User: Which surface of the nucleoid-associated protein GOX0603, from Gluconobacter oxydans, does this antibody Fv cover?

Target: MKNLAGLMKQASQMQAKMEAAQSNLASLIVDGSAGAGLVTVKLTGKGEMRDLKIDPQLADPSDIETLQDLIVAAYTDAKTKAEAASSEAMRDVTGGLDLPAGLKLPF

Starting design: VH: EVQLVESGPGLVKPSETLSLTCTVSRFTSKLDFWTWIRQPPGKGLEWIGGIFLGGRTDYSSWAKSRVTISVDTSKNQFSLKLSSVTAADTAVYYCARAVFDVWSPAIRFDLWGQGTLVTVSS VL: DIQMTQSPSSLSASVGDRVTITCQSIKSSNIVPSGWYQQKPGKAPKLLIYEADKLQSGVPSRFSGSGSGTDFTLTISSLQPEDFATYYCAGDLYNTGVATFGQGTKVEIK

Predicted complex (target, then binder):
């Protein structure tokens, strides 16, 4: 069934799928929010921040801590979604492979 | 303590605009969300929408085209306007305060007005 | 928009019974269960449980909440005469300010 040439071809196909998944995650946008939408964040599927929107009522010099906490909470929400997308993409990369026992994946 | 009282006409004709005001004894945190919830007779609770003191609003999907919620902090009031009413808009209308903690995503309605019945009838 | 379904729609129970009401959000929603509310005839709703399992101040400890994901439960461990009312679950679209209620569960004396 699997010979050395077939195994090497499978490994090349997995590498190609991995590169495609990483590229797709880099262009995917996930949204995070906190405070009933008073702060929103956009991250890529790889976790890079691309946008931050803050409701102007939070621009209060006497209460910076509320603003900081909401930013962190919105980021945390978006990061959870980015991690879910990454996990789903990795399942797709491995879903069609017939690996010999003991062969580990690079992730 | 913080109290909410609904006021406005109890009878509205079809196709007209339902207009209600909630008078609040005192607005509280800038994070509090001032909301309208209705209950048709014999039916369940239906969330309409709400407003932050800074003017940001959120509405249920059915309400977006017909509802405007506004706030006047100088009068300690926020209001509901529901346009083009039909008999289906007959309900008890409640105003309520929604609150949340910064580190918790869930809102809760911890203070309610007593409600006002609005009947839509010719 | 987002829907939450309560089960059962009504029930009859005796004083002292353990009562369980469930609430389920629709699979395609990002609904976060926010709480449970009690409503007696002619009165405004009253918050009982928030954040799925936290008891609001002044609410008797016989009320409890539990659940995660899309399935949430209100339990009354020993039903009292004053607990005959209609109960609503509530949830919100995670961190967006948009909320919704279940259709209600009427608890009646048997």
């Amino acid at each position: 069934m699997k010979n050395l040439a077939g195994l090497m071809k499978q490994a090349s196909q997995m590498q190609a799928k991995m590169e495609a998944a990483q590229s797709n995650l880099a262009s995917l946008i996930v949204d995070g929010s906190a405070g009933a939408g008073l702060v929103t964040v956009k991250l890529t599927g790889k976790g890079e921040m691309r946008d931050l929107k803050i409701d102007p009522q939070l621009a209060d010099p006497s209460d910076i801590e509320t603003l900081q906490d909401l930013i962190v909470a919105a980021y945390t929400d978006a990061k959870t979604k980015a991690e879910a997308a990454s996990s789903e993409a990795m399942r797709d990369v491995t879903g069609g492979l017939d690996l010999p026992a003991g062969l580990k994946l690079p992730f | 303590e913080v109290q909410l009282v609904e006021s406005g006409p109890g009878l509205v004709k079809p196709s007209e605009t339902l207009s209600l005001t909630c008078t609040v004894s005192r607005f509280t945190s800038k994070l509090d969300f001032w909301t309208w919830i209705r209950q048709p007779p014999g039916k369940g609770l239906e969330w309409i929408g709400g407003i932050f003191l800074g003017g940001r609003t959120d509405y249920s999907s059915w309400a977006k085209s017909r509802v405007t919620i506004s706030v006047d902090t100088s009068k300690n009031q926020f209001s509901l306007k529901l346009s083009s009413v039909t008999a289906a808009d007959t309900a008890v209308y409640y105003c309520a305060r929604a609150v949340f903690d910064v580190w918790s995503p869930a809102i809760r309605f911890d203070l309610w007005g007593q409600g006002t019945l609005v009947t839509v009838s010719s | 928009d987002i829907q939450m379904t309560q089960s059962p729609s009504s029930l009859s129970a005796s004083v002292g019974d353990r009562v369980t009401i469930t609430c389920q959000s629709i699979k395609s929603s990002n609904i976060v269960p926010s709480g449970w509310y009690q409503q007696k005839p002619g009165k405004a709703p009253k918050l009982l449980i928030y954040e799925a399992d936290k008891l609001q101040s002044g609410v008797p400890s016989r009320f409890s909440g539990s659940g995660s994901g899309t399935d949430f439960t209100l339990t009354i461990s020993s039903l009292q005469p004053e607990d005959f009312a209609t109960y609503y679950c509530a949830g919100d679209l995670y961190n967006t300010g948009v909320a919704t209620f279940g259709q209600g569960t009427k608890v009646e004396i048997k």

Model: It covers the Gly35 to Gly37 loop, the flanking strands, and a helix face from Thr66 to Asp77, with Gln57, Asp60 and Asp63 at one edge. Binder residues carry H: or L: for the heavy or light chain, target residues have no prefix, and numbering is sequential along each chain. All structures and binding changes here are computed predictions, not observations.

User: What comes of phenylalanine in place of H:Leu53 and isoleucine in place of H:Val102?

Model: The mutant ranks about level, so the start remains the working design. Isoleucine rests against Asp69 and Leu70 just as valine does. Position H:53 loses its faint touch on Gln57, and H:Lys30 loses a backbone hydrogen bond to that residue.

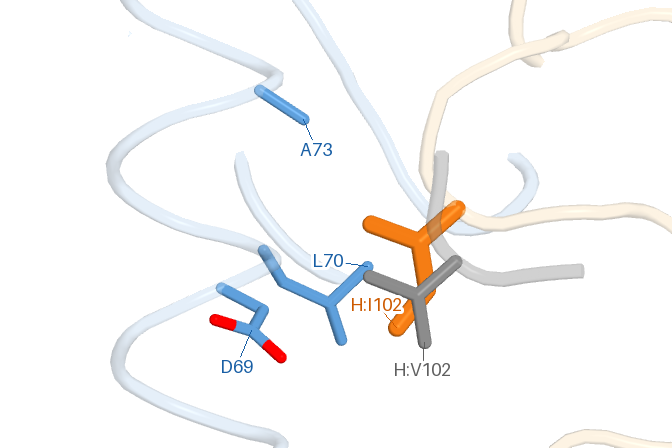
Isoleucine (orange) in place of H:Val102 (gray), with target residues Asp69, Leu70 and Ala73 in blue. The close-ups each come from a single predicted structure, whose polar contacts are dashed; the discussion ignores those that don't recur across predictions.

User: And asparagine in place of H:Phe100?

Model: It comes out ahead in the prediction and becomes the working design. Phenylalanine lies against Gly35 and Ala36, whereas asparagine keeps the Gly35 contact and hydrogen bonds to its backbone. Glycine leaves its backbone accessible, which probably suits a small polar partner. H:Arg56 and L:Tyr94 also gain hydrogen bonds to the backbones of Ala36 and Ser33, respectively.

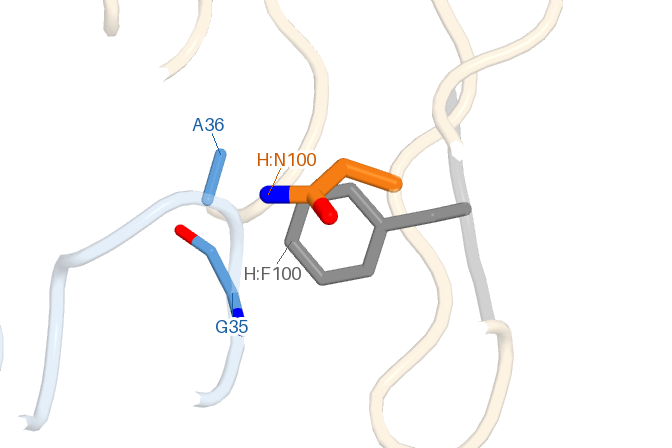
Asparagine in place of H:Phe100, beside Gly35 and Ala36.

User: What about methionine in place of H:Leu31?

Model: The result is roughly a tie, and leucine stays. Methionine keeps the Thr66 contact and also reaches Leu70, but L:Tyr94 loses its hold on Ser33 and Lys81, perhaps cancelling the gain.

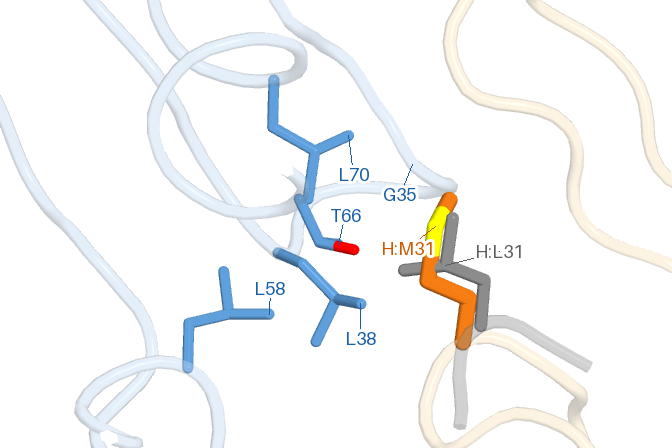
Methionine in place of H:Leu31, near Thr66 and Leu70.

User: Serine in place of H:Leu53, with aspartate in place of L:Gly97?

Model: This pair ranks lower and is dropped. The original residues only graze Gln57 and Ala36, respectively. The mutant has no reliable modelled position on the target, so contacts cannot explain the loss.

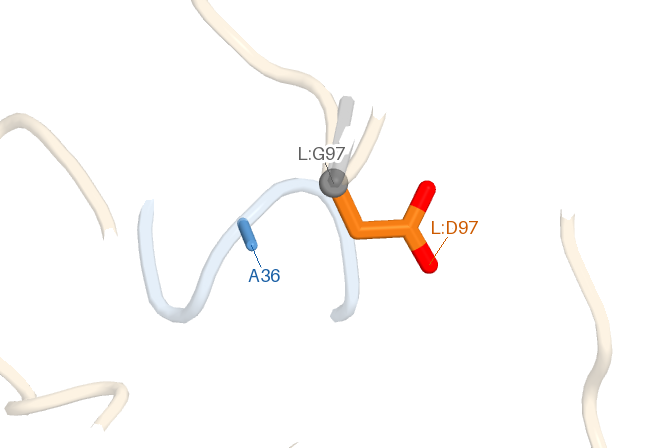
Aspartate in place of L:Gly97, near Ala36.

User: How does tyrosine in place of H:Leu31 fare?

Model: It is far inferior by the score. Leucine sits against Thr66, while tyrosine yields no dependable complex. Since flexible methionine is tolerated, a rigid, bulky ring may fit poorly here.

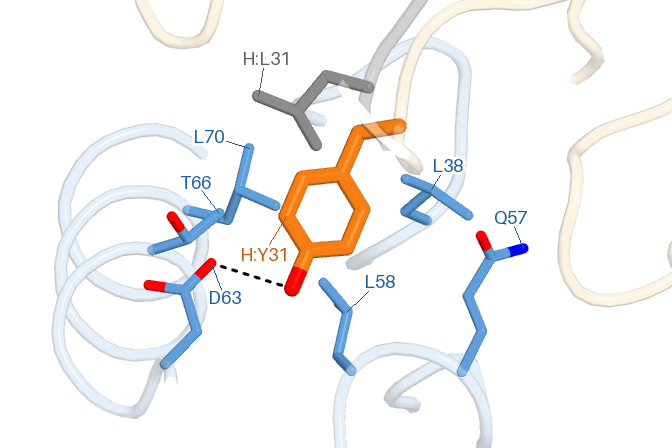
Tyrosine in place of H:Leu31, near Leu38, Leu58, Thr66 and Leu70.

User: Tyrosine in place of H:Phe52, plus alanine in place of H:Ile107?

Model: The mutant comes out far behind, with its placement uncertain. In the working design, phenylalanine meets Leu38 and isoleucine meets Ala36. Adding a hydroxyl or shortening a side chain could each disturb these nonpolar contacts.

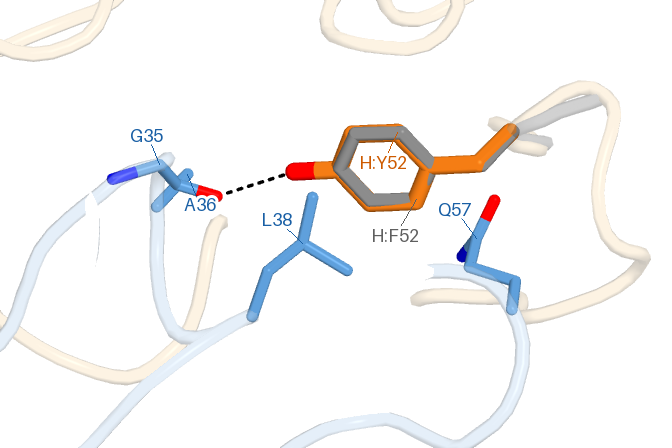
Tyrosine in place of H:Phe52, near Ala36 and Leu38.

User: What of histidine in place of H:Lys30 and tyrosine in place of H:Asn100?

Model: They rank far lower, and no trustworthy arrangement emerges. Lysine forms salt bridges with Asp60 and Asp63, which a shorter, mostly neutral histidine is unlikely to match. Tyrosine may also forfeit asparagine's bond to Gly35, but the effects cannot be separated.

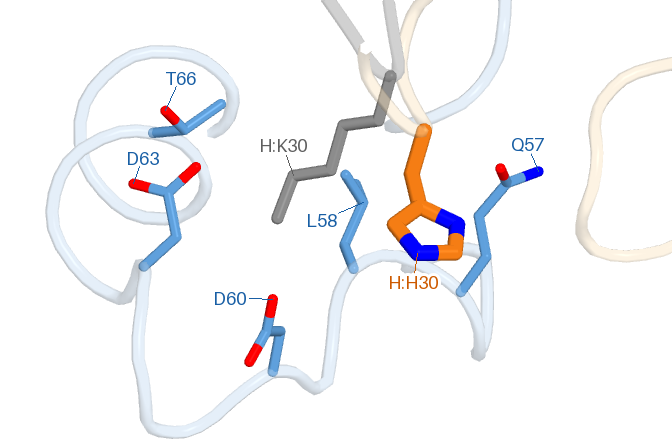
Histidine in place of H:Lys30, near Asp60, Asp63 and Thr66.

User: And arginine in place of H:Lys30 with phenylalanine in place of H:Asn100?

Model: That mutant is inferior to the working design by the score. Arginine keeps the Asp63 salt bridge and bonds to the Gln57 backbone, but gives up Asp60 and Thr66. Phenylalanine again covers Gly35 and Ala36 without the hydrogen bond. Undoing the earlier gain could account for the loss, so arginine's own effect is unclear.

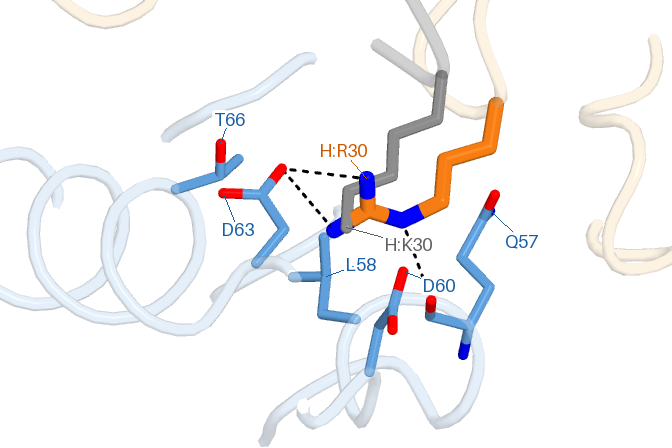
Arginine in place of H:Lys30, near Gln57, Asp60 and Asp63.

User: Valine in place of H:Leu53 and tyrosine in place of H:Arg56?

Model: The prediction puts them far behind and cannot settle on a bound position. Leucine only skims Gln57, while arginine hydrogen bonds to the backbones of Ala36 and Gly37. Losing those bonds is a plausible cause, though valine may contribute.

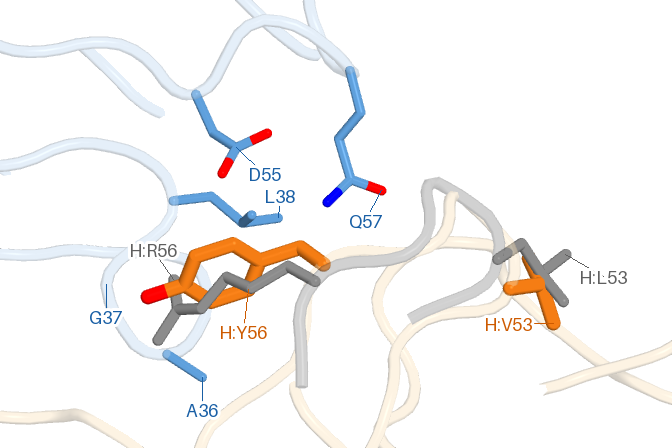
Tyrosine in place of H:Arg56 and valine in place of H:Leu53, near Ala36, Gly37, Asp55 and Gln57.

User: What happens with tryptophan in place of H:Phe52 and glutamine in place of L:Asp92?

Model: The mutant ranks far higher, and both replacements enter the working design. The larger ring adds Ala36 to the existing Leu38 contact. Glutamine just brushes Ala36, where aspartate has no lasting target contact. Meanwhile H:Arg56 trades its Ala36 hydrogen bond for contact with Leu38 and a salt bridge to Asp55. This pair alone does not show which replacement matters.

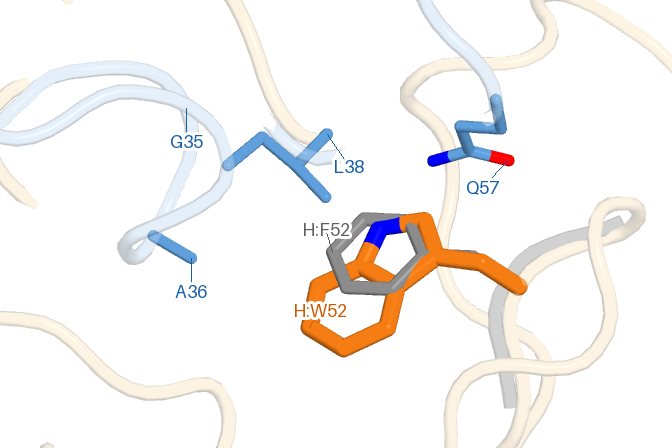
Tryptophan in place of H:Phe52, near Ala36 and Leu38.

User: What if phenylalanine goes back in place of H:Trp52?

Model: It comes out about even, so tryptophan stays. The smaller ring keeps Leu38 and loses Ala36, while H:Arg56 leaves Leu38 and regains its Ala36 bond. This points to L:Gln92 as the main source of the preceding gain. Its slight contact explains little, but removing a negative charge may help against this acidic surface.

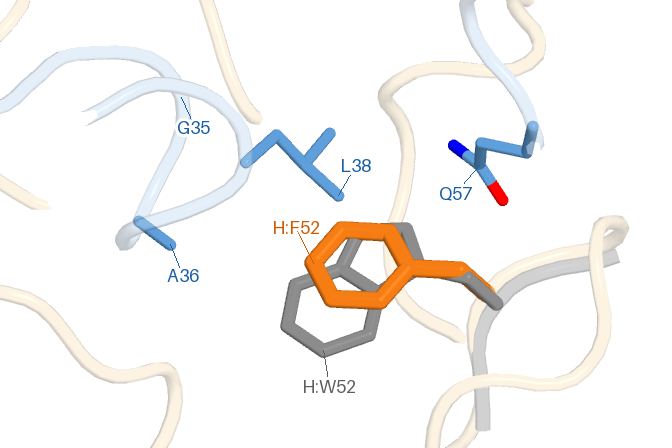
Phenylalanine in place of H:Trp52, near Ala36 and Leu38.

User: Phenylalanine in place of both H:Leu31 and H:Leu53?

Model: By the score this is far inferior, and it gives no reliable complex. The leucines respectively contact Thr66 and graze Gln57. Phenylalanine at H:53 is tolerated in the first mutant and tyrosine at H:31 fares badly alone, so suspicion falls on the ring at H:31.

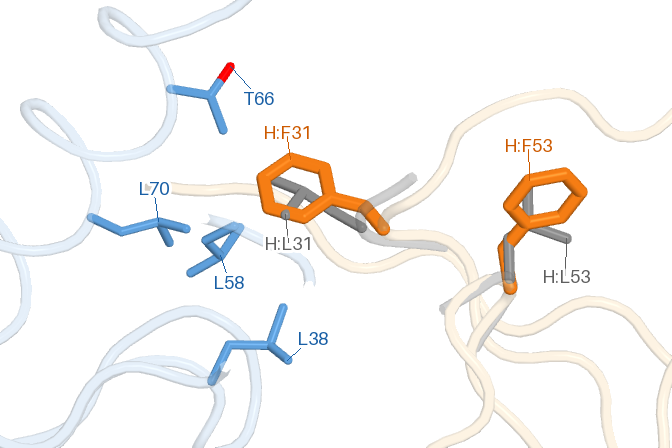
Phenylalanine in place of H:Leu31 and H:Leu53, near Leu38, Leu58, Thr66 and Leu70.

User: Valine in place of H:Leu31, with tryptophan in place of L:Thr96?

Model: These come out far behind, leaving the bound arrangement in doubt. Valine may be too short to reach Thr66 as leucine does, or tryptophan may crowd Ala36 and Gly37, which threonine only skims.

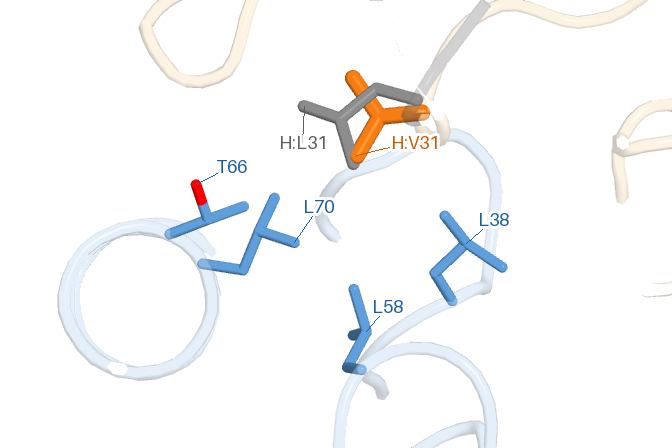
Valine in place of H:Leu31, near Thr66 and Leu70.

User: How about alanine in place of L:Gly97 and threonine in place of L:Ala99?

Model: The pair is superior by the score and joins the working design. Position L:97 grazes Ala36 before and after, and L:99 has no persistent target contact either way. The contacts do not explain this gain.

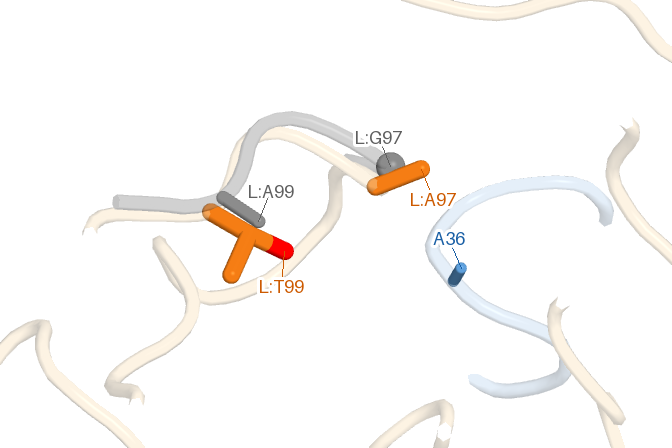
Alanine in place of L:Gly97 and threonine in place of L:Ala99, shown with Ala36.

User: Leucine in place of L:Tyr94?

Model: It ranks lower, so tyrosine stays. Tyrosine lies against Ser33 and hydrogen bonds to Asp77, Lys81 and the backbones of Asp31 and Ser33. Leucine, lacking a polar side chain, merely brushes Lys81, and the lost network probably explains the drop.

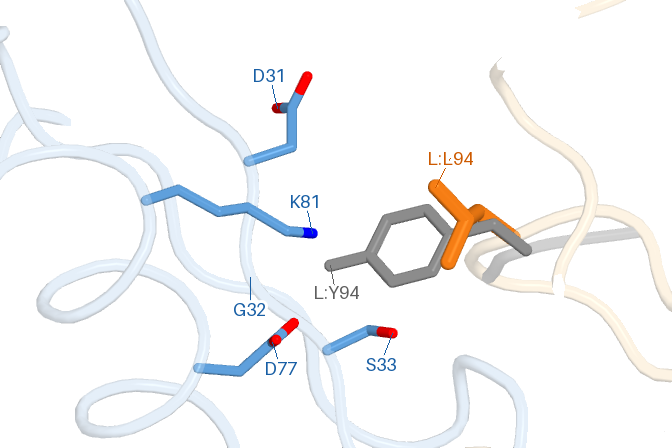
Leucine in place of L:Tyr94, near Asp31, Ser33, Asp77 and Lys81.

User: And leucine in place of H:Ile107?

Model: The ranking is essentially unchanged, and isoleucine is kept. Leucine sits more closely against Ala36, and H:Leu31 reaches Leu70, but the added contact brings no clear predicted benefit.

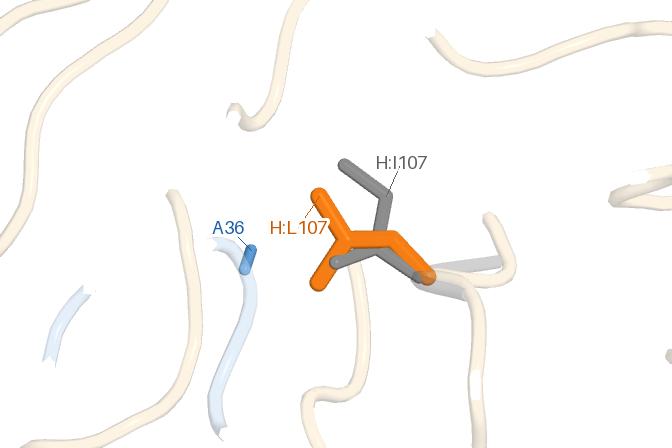
Leucine in place of H:Ile107, near Ala36.

User: Which design is best overall?

Model: The one carrying H:Trp52, H:Asn100, L:Gln92, L:Ala97 and L:Thr99. It ranks far higher than the start, and its interface is predicted with confidence.

Final design: VH: EVQLVESGPGLVKPSETLSLTCTVSRFTSKLDFWTWIRQPPGKGLEWIGGIWLGGRTDYSSWAKSRVTISVDTSKNQFSLKLSSVTAADTAVYYCARAVNDVWSPAIRFDLWGQGTLVTVSS VL: DIQMTQSPSSLSASVGDRVTITCQSIKSSNIVPSGWYQQKPGKAPKLLIYEADKLQSGVPSRFSGSGSGTDFTLTISSLQPEDFATYYCAGQLYNTAVTTFGQGTKVEIK

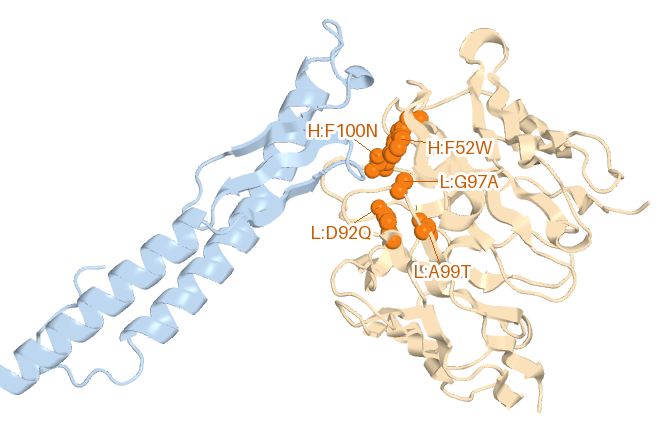
The whole final complex, with the target pale blue, the binder pale orange and side chains that differ from the start as orange spheres.

User: So what does this target want from a binder?

Model: The predictions favor hydrogen bonds to its exposed backbone, from a small amide at H:100 to Gly35 and from tyrosine at L:94 to Asp31 and Ser33. They also favor keeping positive charges opposite its aspartates, with H:Lys30 at Asp60 and Asp63 and H:Arg56 at Asp55, though neither is changed alone.

The modelled nonpolar contacts come from leucine or methionine at H:31 on Thr66, phenylalanine or tryptophan at H:52 on Leu38, and H:Val102 and H:Trp103 along the helix. In the light chain, neutral glutamine appears preferable to aspartate at L:92, and L:Ala97 and L:Thr99 help as a pair.

The predictions argue against aromatic rings at H:31 or H:100 and against giving up the polar contacts of L:Tyr94. Extra nonpolar contact alone brings no clear gain.